The target is the transcriptional repressor CarH from Myxococcus xanthus: MAERTYRINIAAELAGVRVELIRAWERRYGVLTPRRTPAGYRAYTDRDVAVLKQLKRLTDEGVAISEAAKLLPQLMEGLEAEVAGRGASQDARPHAETWRESMLAATQAYDQPRVSDVLDEVLAALPPLKAFDEVLAPLLCDVGERWESGTLTVAQEHLVSQMVRARLVSLLHAAPLGRHRHGVLACFPEEEHEMGLLGAALRLRHLGVRVTLLGQRVPAEDLGRAVLALRPDFVGLSTVASRSAEDFEDTLTRLRQALPRGLPVWVGGAAARSHQAVCERLAVHVFQGEEDWDRLAGT

The starting binder is a nanobody (VHH): EVQLVESGGGVVQPGGSLRLSCAASGFTFSSYAMSWVRQAPGKGPEWVSSISGSGGSTLYADSVKGRFTISRDNSKNTLYLQMNSLRPEDTALYYCARHLYTSPWEGFDYSSQGTLVTVSS

Predicted structure:
């Protein structure tokens, strides 16, 4: 698995050190030797960020940078053990909010190149599942709410959602192929929002599940035909849009009836949680949280 | 440091009301969806209600719909649960939880320790 790396702006933010100071320390004291990407920019690792944090701590305490550099080898041996035990993901969480804010501002300005640059930074800095969970999906939820309230236009919503979808599809193609259990994933009929389903597909593949992703706009009868042909171990259904209890029950009844009685059917989404009793009557499992991933994956 | 601190639990008779609060700090509260979750003695966690970051979308478990109201005040970084018409089966440890978006496939990343609600005669 490729080591996570950061551009200099992100490394600066994570370490609490100005970009200019990072460059000066590199140049004058040789404390970092970051790799260069094929595009020519510096790529900083989690270890490089830890080095920068130590240098900042020591210099804030009054240690001359030349002396801090001399202390660094011993300090880094201890920190490498600590970093391996903790992971850098906790230090990246405040930055996830900054990335979302930057993409939202760029979206409001129709600045597609800026959205693309920030997406590239996110995907370079975070593992795919963390990038989805902490940055991409929350952004799309925020964008959707702003579109519904009228503070974003349809064009702004489309701009960012299309760019994020393209990156999620790329991540899905790169994800490990599943060798264990087979799930078929689809949205409820007429459900337009597929991003949660793409995230679930990505997570299931990382758990070793083979996933057939049917996406949106699949009528119940066509889902039934696909399931008869594919013979999956389960079906996962996604619904986000608010629905009356009657509409939810009618729709879920049609879906359940189109599927084999013994086939496990799971439903996720806000509407499913608000209609748990309907799901139980129809012998449909409601996704509740982290423990359910193990049940879906059969591990 | 993310912190979620709840209050407002206690003992109440059936048919009574309680209002739970959850004070949030260490993060941009308005950027996160929030949930109330309860755990009755000897049982697993049960989702109760969720609210979007803006407060514009709310959801309830069927067992509490019509009796409980979730709300938030983003200017005070506080989440609320108004619980009316309480029943003995509502007895549980109630805690608030943060999540990044309302999605079928998201788990909670931070939770409070919980406040006990006891509904008994």
């Amino acid at each position: 698995m490729a080591e996570r790396t950061y551009r200099i702006n992100i490394a600066a933010e994570l370490a609490g050190v100005r970009v200019e100071l990072i460059r000066a320390w590199e140049r004058r004291y040789g404390v970092l030797t970051p790799r260069r990407t094929p595009a020519g920019y510096r790529a900083y690792t989690d270890r490089d960020v830890a080095v920068l944090k130590q240098l900042k701590r020591l210099t804030d305490e009054g240690v001359a940078i030349s002396e801090a550099a001399k202390l660094l080898p011993q300090l880094m041996e201890g920190l490498e053990a600590e970093v391996a035990g903790r992971g850098a993901s906790q230090d990246a969480r405040p930055h996830a909010e900054t990335w979302r804010e930057s993409m939202l501002a760029a979206t409001q300005a129709y600045d597609q190149p800026r959205v693309s640059d920030v997406l590239d930074e996110v995907l370079a800095a975070l593992p795919p599942l963390k990038a989805f969970d902490e940055v991409l999906a929350p952004l799309l939820c925020d964008v959707g709410e702003r579109w519904e309230s009228g503070t974003l236009t349809v064009a702004q919503e489309h701009l960012v959602s299309q760019m994020v979808r393209a990156r999620l599809v790329s991540l899905l193609h790169a994800a490990p192929l599943g060798r264990h259990r087979h799930g078929v994933l689809a949205c409820f009929p007429e459900e337009e929002h597929e991003m949660g389903l793409l995230g679930a597909a990505l997570r299931l593949r990382h758990l070793g599940v083979r996933v057939t992703l049917l996406g949106q706009r699949v009528p119940a009868e066509d889902l039934g035909r696909a399931v008869l042909a594919l013979r999956p171990d389960f079906v996962g259904l996604s619904t986000v849009a608010s629905r009356s209890a009657e509409d939810f029950e009618d729709t879920l009844t049609r879906l359940r009836q189109a599927l084999p009685r013994g086939l496990p059917v799971w439903v996720g989404g806000a509407a499913a949680r608000s209609h748990q009793a309907v799901c139980e009557r129809l012998a449909v499992h409601v996704f509740q949280g982290e423990e359910d991933w193990d049940r879906l994956a059969g591990t | 440091e993310v912190q979620l601190v709840e209050s407002g639990g206690g003992v109440v008779q059936p048919g009574g009301s309680l209002r739970l609060s959850c004070a949030a700090s260490g993060f941009t509260f308005s950027s996160y969806a929030m949930s109330w979750v309860r755990q009755a003695p000897g049982k697993g966690p049960e989702w109760v209600s969720s609210i979007s970051g803006s407060g514009g979308s709310t959801l309830y478990a069927d067992s509490v719909k019509g009796r409980f109201t979730i709300s938030r005040d983003n200017s005070k970084n506080t989440l609320y649960l108004q619980m009316n018409s309480l029943r003995p089966e509502d007895t549980a440890l109630y805690y608030c939880a943060r999540h990044l978006y309302t999605s079928p496939w998201e788990g909670f990343d931070y939770s409070s320790q919980g406040t006990l609600v006891t509904v008994s005669s």

Residues are numbered sequentially along each chain, not by an antibody scheme. The site on CarH is largely helical, including the stretches around Asp133, Glu145, Ala200 and Trp293, with strand residues such as Leu237 and Phe287 and several loops alongside.

All structures and binding changes described here are computational predictions, not experimental observations. Each design mutates the template, meaning the best binder so far. The first template is the starting nanobody, which has no reliable pose on CarH.

## Design 1: Position 106

With the template as the baseline, Glu106 to Gly leaves predicted affinity equally poor. The mutation removes a negative charge and adds flexibility in CDR3, the binder's third antigen-binding loop. Neither version docks convincingly, so there are no contacts to compare, and the template stays.

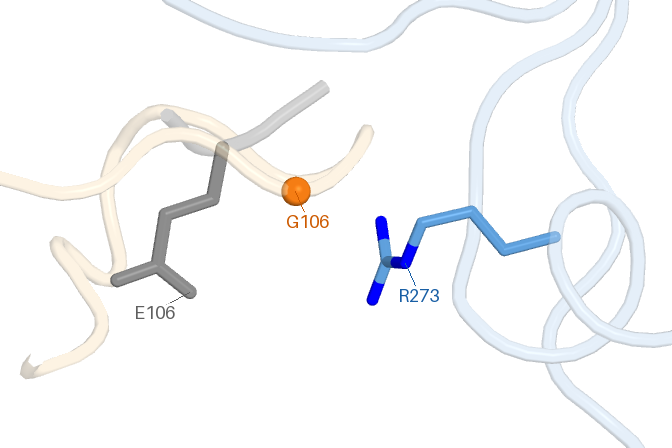
Glu106 to Gly, with the old side chain in gray, the new residue in orange and target Arg273 in blue. Dashes in these pictures mark polar contacts in a single prediction; a bond that most other predictions lack is treated as absent in the text.

## Design 2: Position 59

In a word, the prediction for Leu59 to Ile is neutral. This swap just beyond CDR2 changes the branching of a hydrophobic side chain, and the binder still lacks a settled pose. Leu59 is retained.

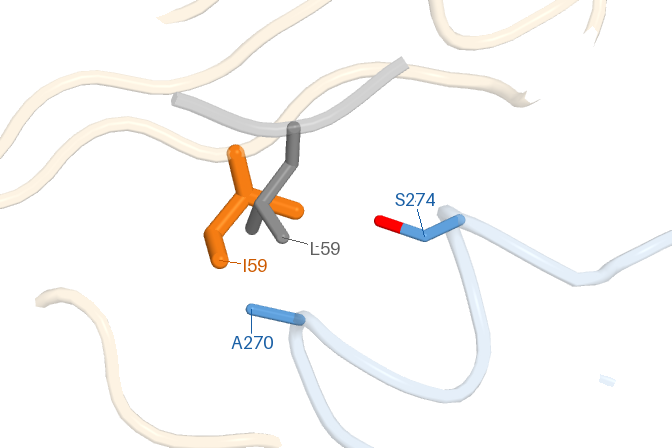
Leu59 to Ile, shown with target Ala270 and Ser274.

## Design 3: Positions 105 and 108

Trp105 to Arg with Phe108 to Met is predicted to make the binder neither tighter nor looser than the template. Two CDR3 rings give way to flexible side chains, one positively charged, but no dependable interface emerges. The pair is not adopted.

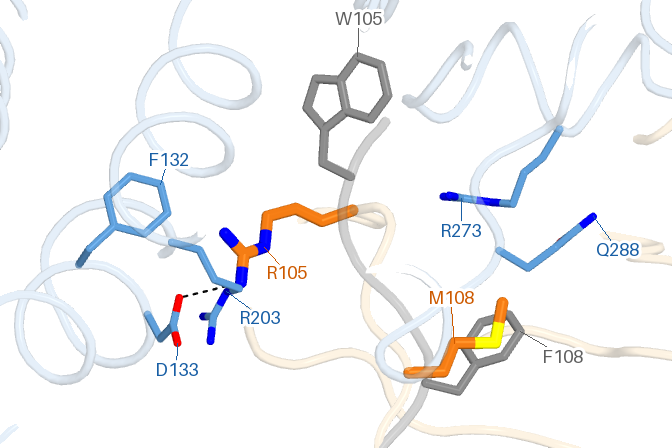
Trp105 to Arg and Phe108 to Met, with target Phe132, Asp133, Arg203, Arg273 and Gln288.

## Design 4: Positions 104 and 106

Pro104 to Tyr with Glu106 to Gly is expected to benefit binding relative to the template. A credible pose appears, in which binder Tyr104 lies against target Gly196 and Val240, while binder Gly106 just grazes target Phe287 and Gln288.

Gly106 alone makes no difference in design 1, which points to the change at 104, although it may need the glycine too. Replacing proline plausibly frees the backbone while supplying a broad ring for packing. This design becomes the template.

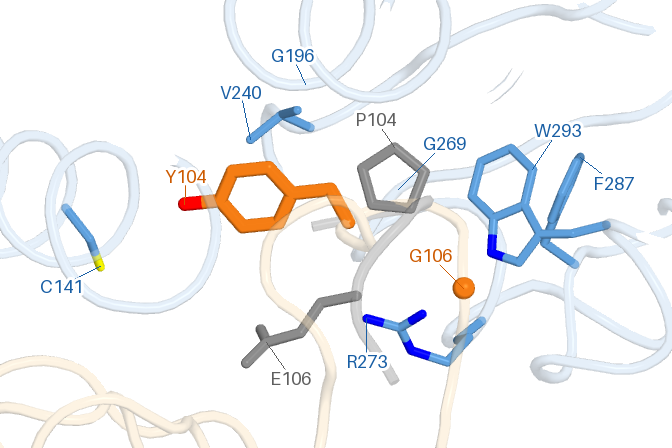
Pro104 to Tyr and Glu106 to Gly, with target residues including Gly196, Val240 and Phe287.

## Design 5: Positions 103 and 110

As I read the prediction, Ser103 to Trp with Tyr110 to Val is a loss for binding. Neither original residue touches the target consistently, yet the pose becomes unreliable. The contacts do not explain this, and the template is unchanged.

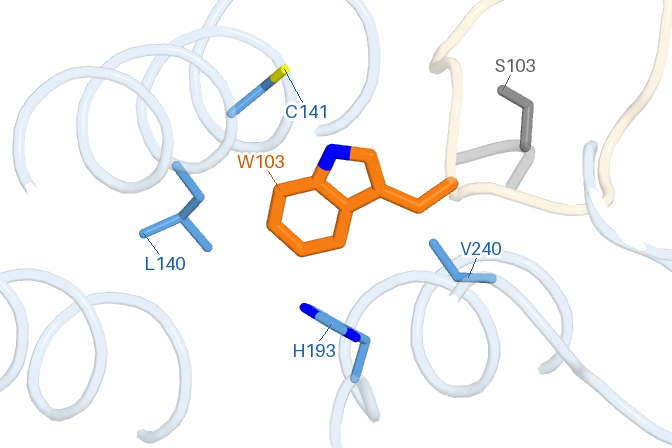
Ser103 to Trp, with target Leu140, Cys141, His193 and Val240.

## Design 6: Positions 102 and 103

Against the template, Thr102 to Tyr with Ser103 to Trp lowers computed affinity. Binder Thr102 nestles against target Phe132, Asp133 and Arg203, hydrogen bonding to the last two, while binder Ser103 has no regular partner. The mutant has no clear placement. Two bulky neighbors may not fit this arrangement of the loop, and the pair is set aside.

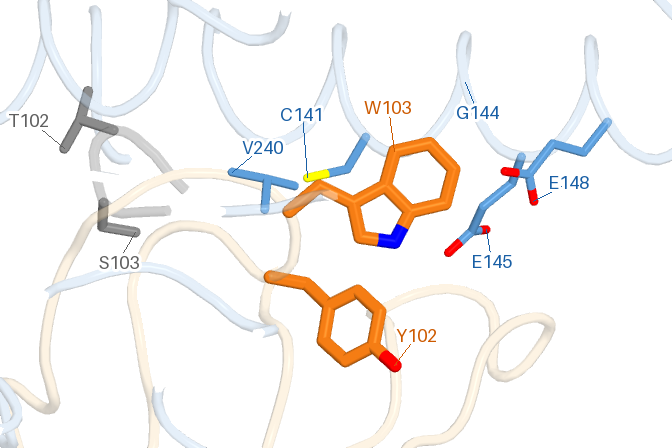
Thr102 to Tyr and Ser103 to Trp, with target residues including Cys141, Glu145 and Val240.

## Design 7: Positions 32, 102 and 104

Summed up in a word, the modelled result of Tyr32 to Lys, Thr102 to Asn and Tyr104 to His is worse. All three original residues engage the target: Tyr32 hydrogen bonds to its Glu134, Thr102 to its Asp133 and Arg203, and Tyr104 covers its Gly196 and Val240.

Lysine might look like a natural partner for a glutamate, but the mutant no longer docks reliably. Disturbing three contact points together may be too much. The template stays.

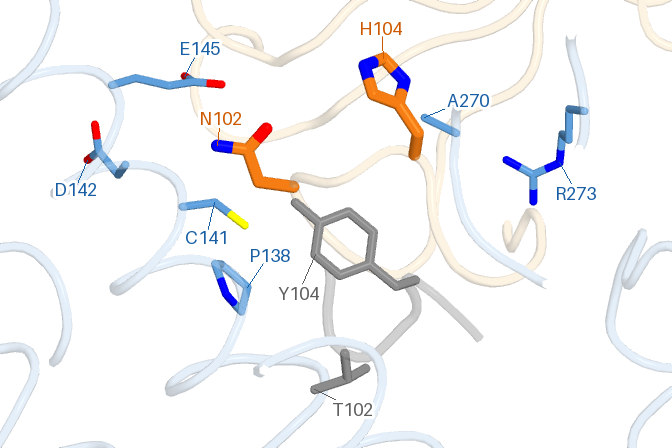
Thr102 to Asn and Tyr104 to His, with target residues including Cys141, Glu145, Ala270 and Arg273.

## Design 8: Positions 99 and 103

His99 to Asp with Ser103 to Trp is predicted to give a tighter binder than the template. Binder His99 only brushes target Arg273, whereas the negatively charged Asp99 forms a salt bridge with it. Binder Trp103 reaches target Val240, which binder Tyr104 gives up as it gains target Ala137.

Elsewhere, binder Leu59 and Phe108 gain packing against target Ala270 and Arg273 respectively, and binder Asp109 escapes the like charge of target Glu290. Since Trp103 also appears in designs 5 and 6, its value probably depends on its companions, here perhaps the salt bridge. Both mutations enter the template.

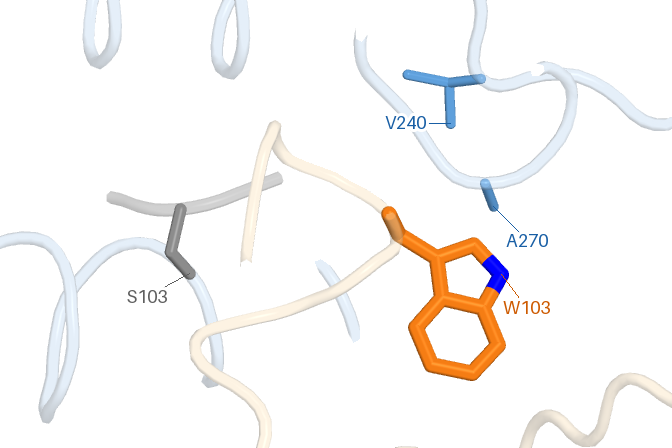
Ser103 to Trp, with target Val240 and Ala270.

## Design 9: Positions 56, 59, 99 and 102

Gly56 to His, Leu59 to Met, Asp99 to Tyr and Thr102 to Gln are together expected to be highly detrimental to binding. In the template, Gly56 skims target Glu145, Leu59 rests on target Ala270, and Asp99 pairs with target Arg273. Binder Thr102 lies against that same arginine and shares a backbone hydrogen bond with target Ala270.

The mutant has no trustworthy pose. Losing the salt bridge is a plausible cause, but four simultaneous mutations cannot be disentangled. None is kept.

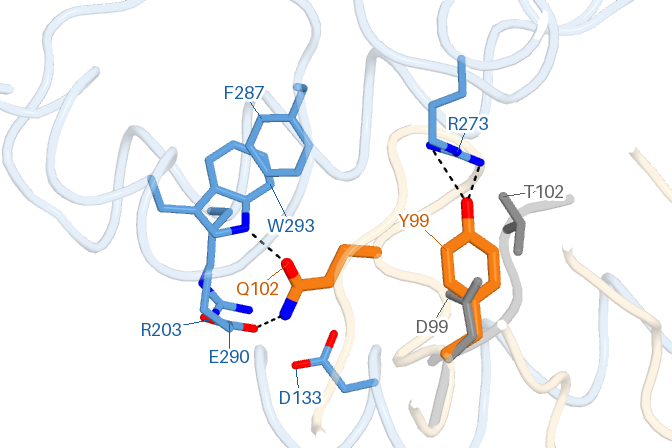
Thr102 to Gln and Asp99 to Tyr, with target residues including Asp133, Arg203, Arg273 and Glu290.

## Design 10: Positions 100, 102, 105, 108 and 110

The way I see it, combining Leu100 to Lys, Thr102 to Tyr, Trp105 to Arg, Phe108 to Met and Tyr110 to Val is a predicted gain for binding. The pose shifts, and CDR3 residues exchange roles.

Binder Leu100 scarcely reaches target Asp133 and Glu290, but Lys100 makes a salt bridge with that aspartate, despite the nearby positive charge of target Arg203. Binder Tyr102 leaves the threonine's partners, spreads across target Phe132, Asp133, Gly199, Arg203 and Trp293, and also hydrogen bonds to the aspartate.

Before the change, binder Trp105 fills a largely nonpolar pocket lined by target Ala200, Gly236, Leu237, Ser238, Gly268, Phe287 and Trp293. Its replacement, Arg105, instead makes a backbone hydrogen bond to target Arg273. Binder Trp103 takes over the pocket, also reaching target Leu185 and Leu197 and bonding backbone to backbone with target Gly196. This suggests that Trp105 is dispensable because another tryptophan can stand in, an option design 3 lacks.

Binder Met108 preserves the packing against target Arg273 and adds a backbone hydrogen bond with target Glu290. Binder position 110 remains without a steady partner, and Tyr104 loses target Ala137, Met195 and Gly196. No mutation can be credited alone, and all five pass into the template.

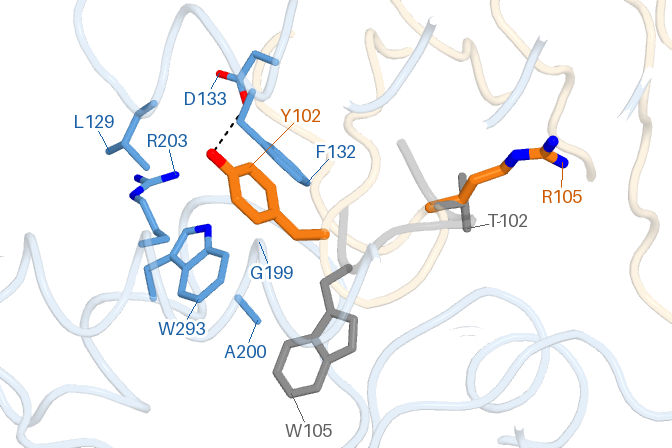
Trp105 to Arg and Thr102 to Tyr, with target residues including Phe132, Asp133, Ala200, Arg203 and Trp293.

## Design 11: Position 47

Trp47 to Tyr keeps predicted affinity at about the template's baseline. Either ring at this framework position sits against target Arg273 and Ser274. New backbone hydrogen bonds link binder Tyr47 and Pro45 to target Gln276, and binder Tyr60 and Asp62 to target Ser274.

Meanwhile, binder Thr28 loses target Glu97, and binder Ser30 loses its hydrogen bonds to target Glu97 and Arg100. Gains and losses appear to cancel, and Trp47 stays.

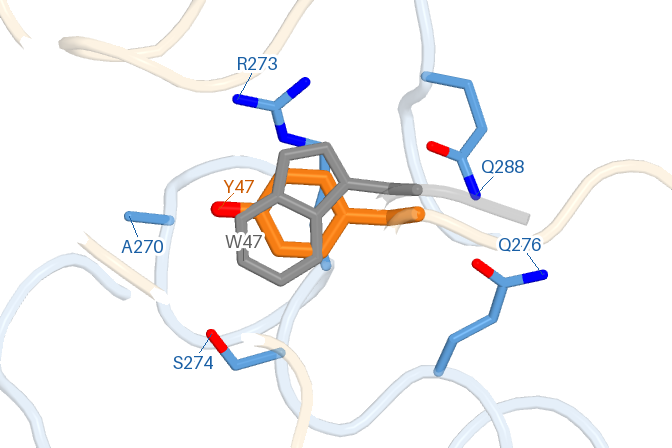
Trp47 to Tyr, with target residues including Arg273, Ser274 and Gln276.

## Design 12: Position 55

In brief, the prediction for Gly55 to Ser is far worse. The glycine, in CDR2, has no stable target contact, whereas serine touches and hydrogen bonds to target Glu145. However, binder Ser54 and Ser57 lose their bonds to that glutamate, with Ser54 turning to target Asp142. Further away, binder Trp103 loses target Leu185, while binder Tyr104 gains target Cys141 and Met195.

Glycine may permit a turn that positions the neighboring serines, though the contacts only partly explain so large a drop. The template keeps Gly55.

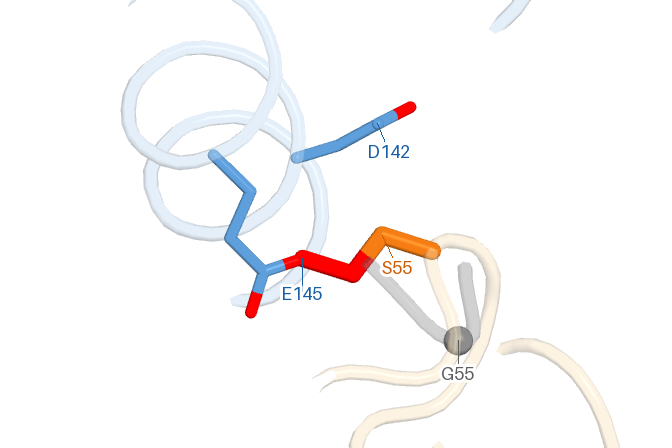
Gly55 to Ser, with target Asp142 and Glu145.

## Design 13: Positions 50, 59 and 102

Ser50 to Asp, Leu59 to Tyr and Tyr102 to Ser are predicted to make a looser binder than the template. Binder Asp50 turns a glancing contact with target Arg273 into a salt bridge. Binder Tyr59 keeps target Ala270, adds target Ala271 and hydrogen bonds to the backbone of target Val240.

Binder Ser102 bonds to target Glu290 but retains only target Trp293 among the tyrosine's partners. Binder Ser30 and Ser31 also lose contacts with target Arg100 and Glu134 respectively. The missing aromatic packing may outweigh the new polar bonds, and the template stands.

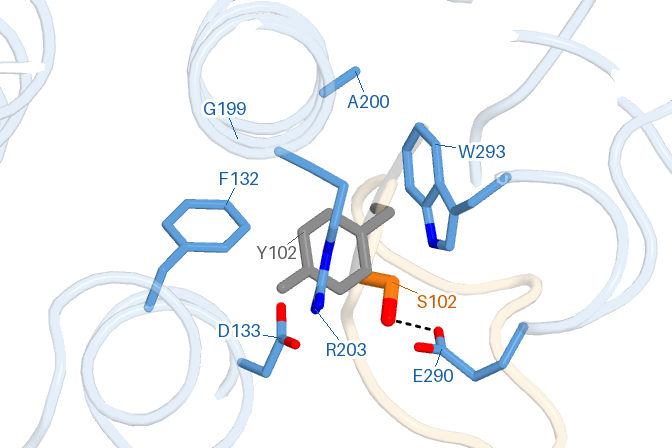
Tyr102 to Ser, with target residues including Phe132, Asp133, Arg203, Glu290 and Trp293.

## Design 14: Positions 45 and 61

Pro45 to Leu with Ala61 to Ser is expected to be strongly detrimental to binding relative to the template. Binder Pro45 makes only faint contact with target Gln276, and binder Ala61 has no lasting partner, yet the mutant cannot be placed reliably. Direct contacts do not account for this, and both framework mutations are dropped.

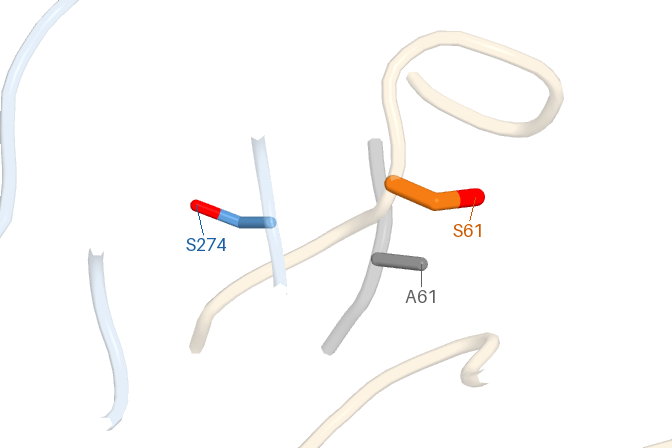
Ala61 to Ser, with target Ser274.

## The resulting binder

The best overall is design 10: EVQLVESGGGVVQPGGSLRLSCAASGFTFSSYAMSWVRQAPGKGPEWVSSISGSGGSTLYADSVKGRFTISRDNSKNTLYLQMNSLRPEDTALYYCARDKYYWYRGGMDVSSQGTLVTVSS

It carries the mutations of designs 4, 8 and 10, all in CDR3. Its predicted binding is far better than the starting nanobody's, although confidence in the modelled interface is moderate.

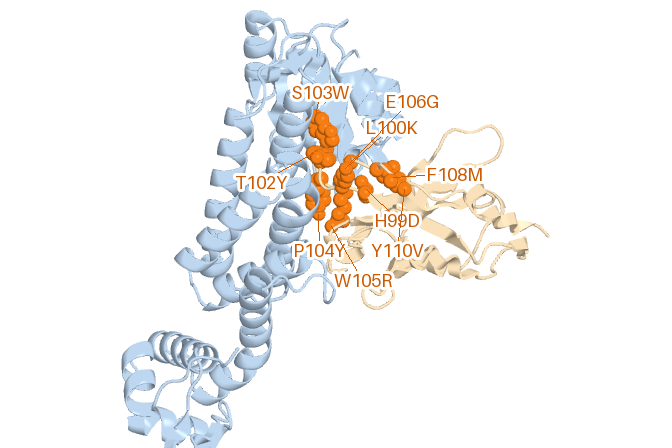
The whole final complex, with CarH in pale blue, the binder in pale orange and side chains that differ from the start as orange spheres.

The predictions favor a binder with an aromatic core in CDR3. A tryptophan at 103 fills the pocket around target Ala200, Leu237 and Phe287, a tyrosine at 102 covers target Phe132 and Asp133, and another at 104 rests on target Val240. Complementary charges flank this core: an acid at binder position 99 for target Arg273, and a base at 100 for target Asp133. These features arrive in combinations, and several do not help in other settings.

Around the core, the predictions favor an aromatic ring at binder position 47 and hydrogen-bonding side chains facing the target's acids: Ser30, Ser31 and Tyr32 toward target Glu97 and Glu134, and the CDR2 serines toward target Glu145. They argue against serine in place of binder Gly55, and against the combinations that remove Asp99, shrink Tyr102 or alter framework Pro45 and Ala61. A new hydrogen bond or salt bridge is best judged alongside the contacts that disappear with it.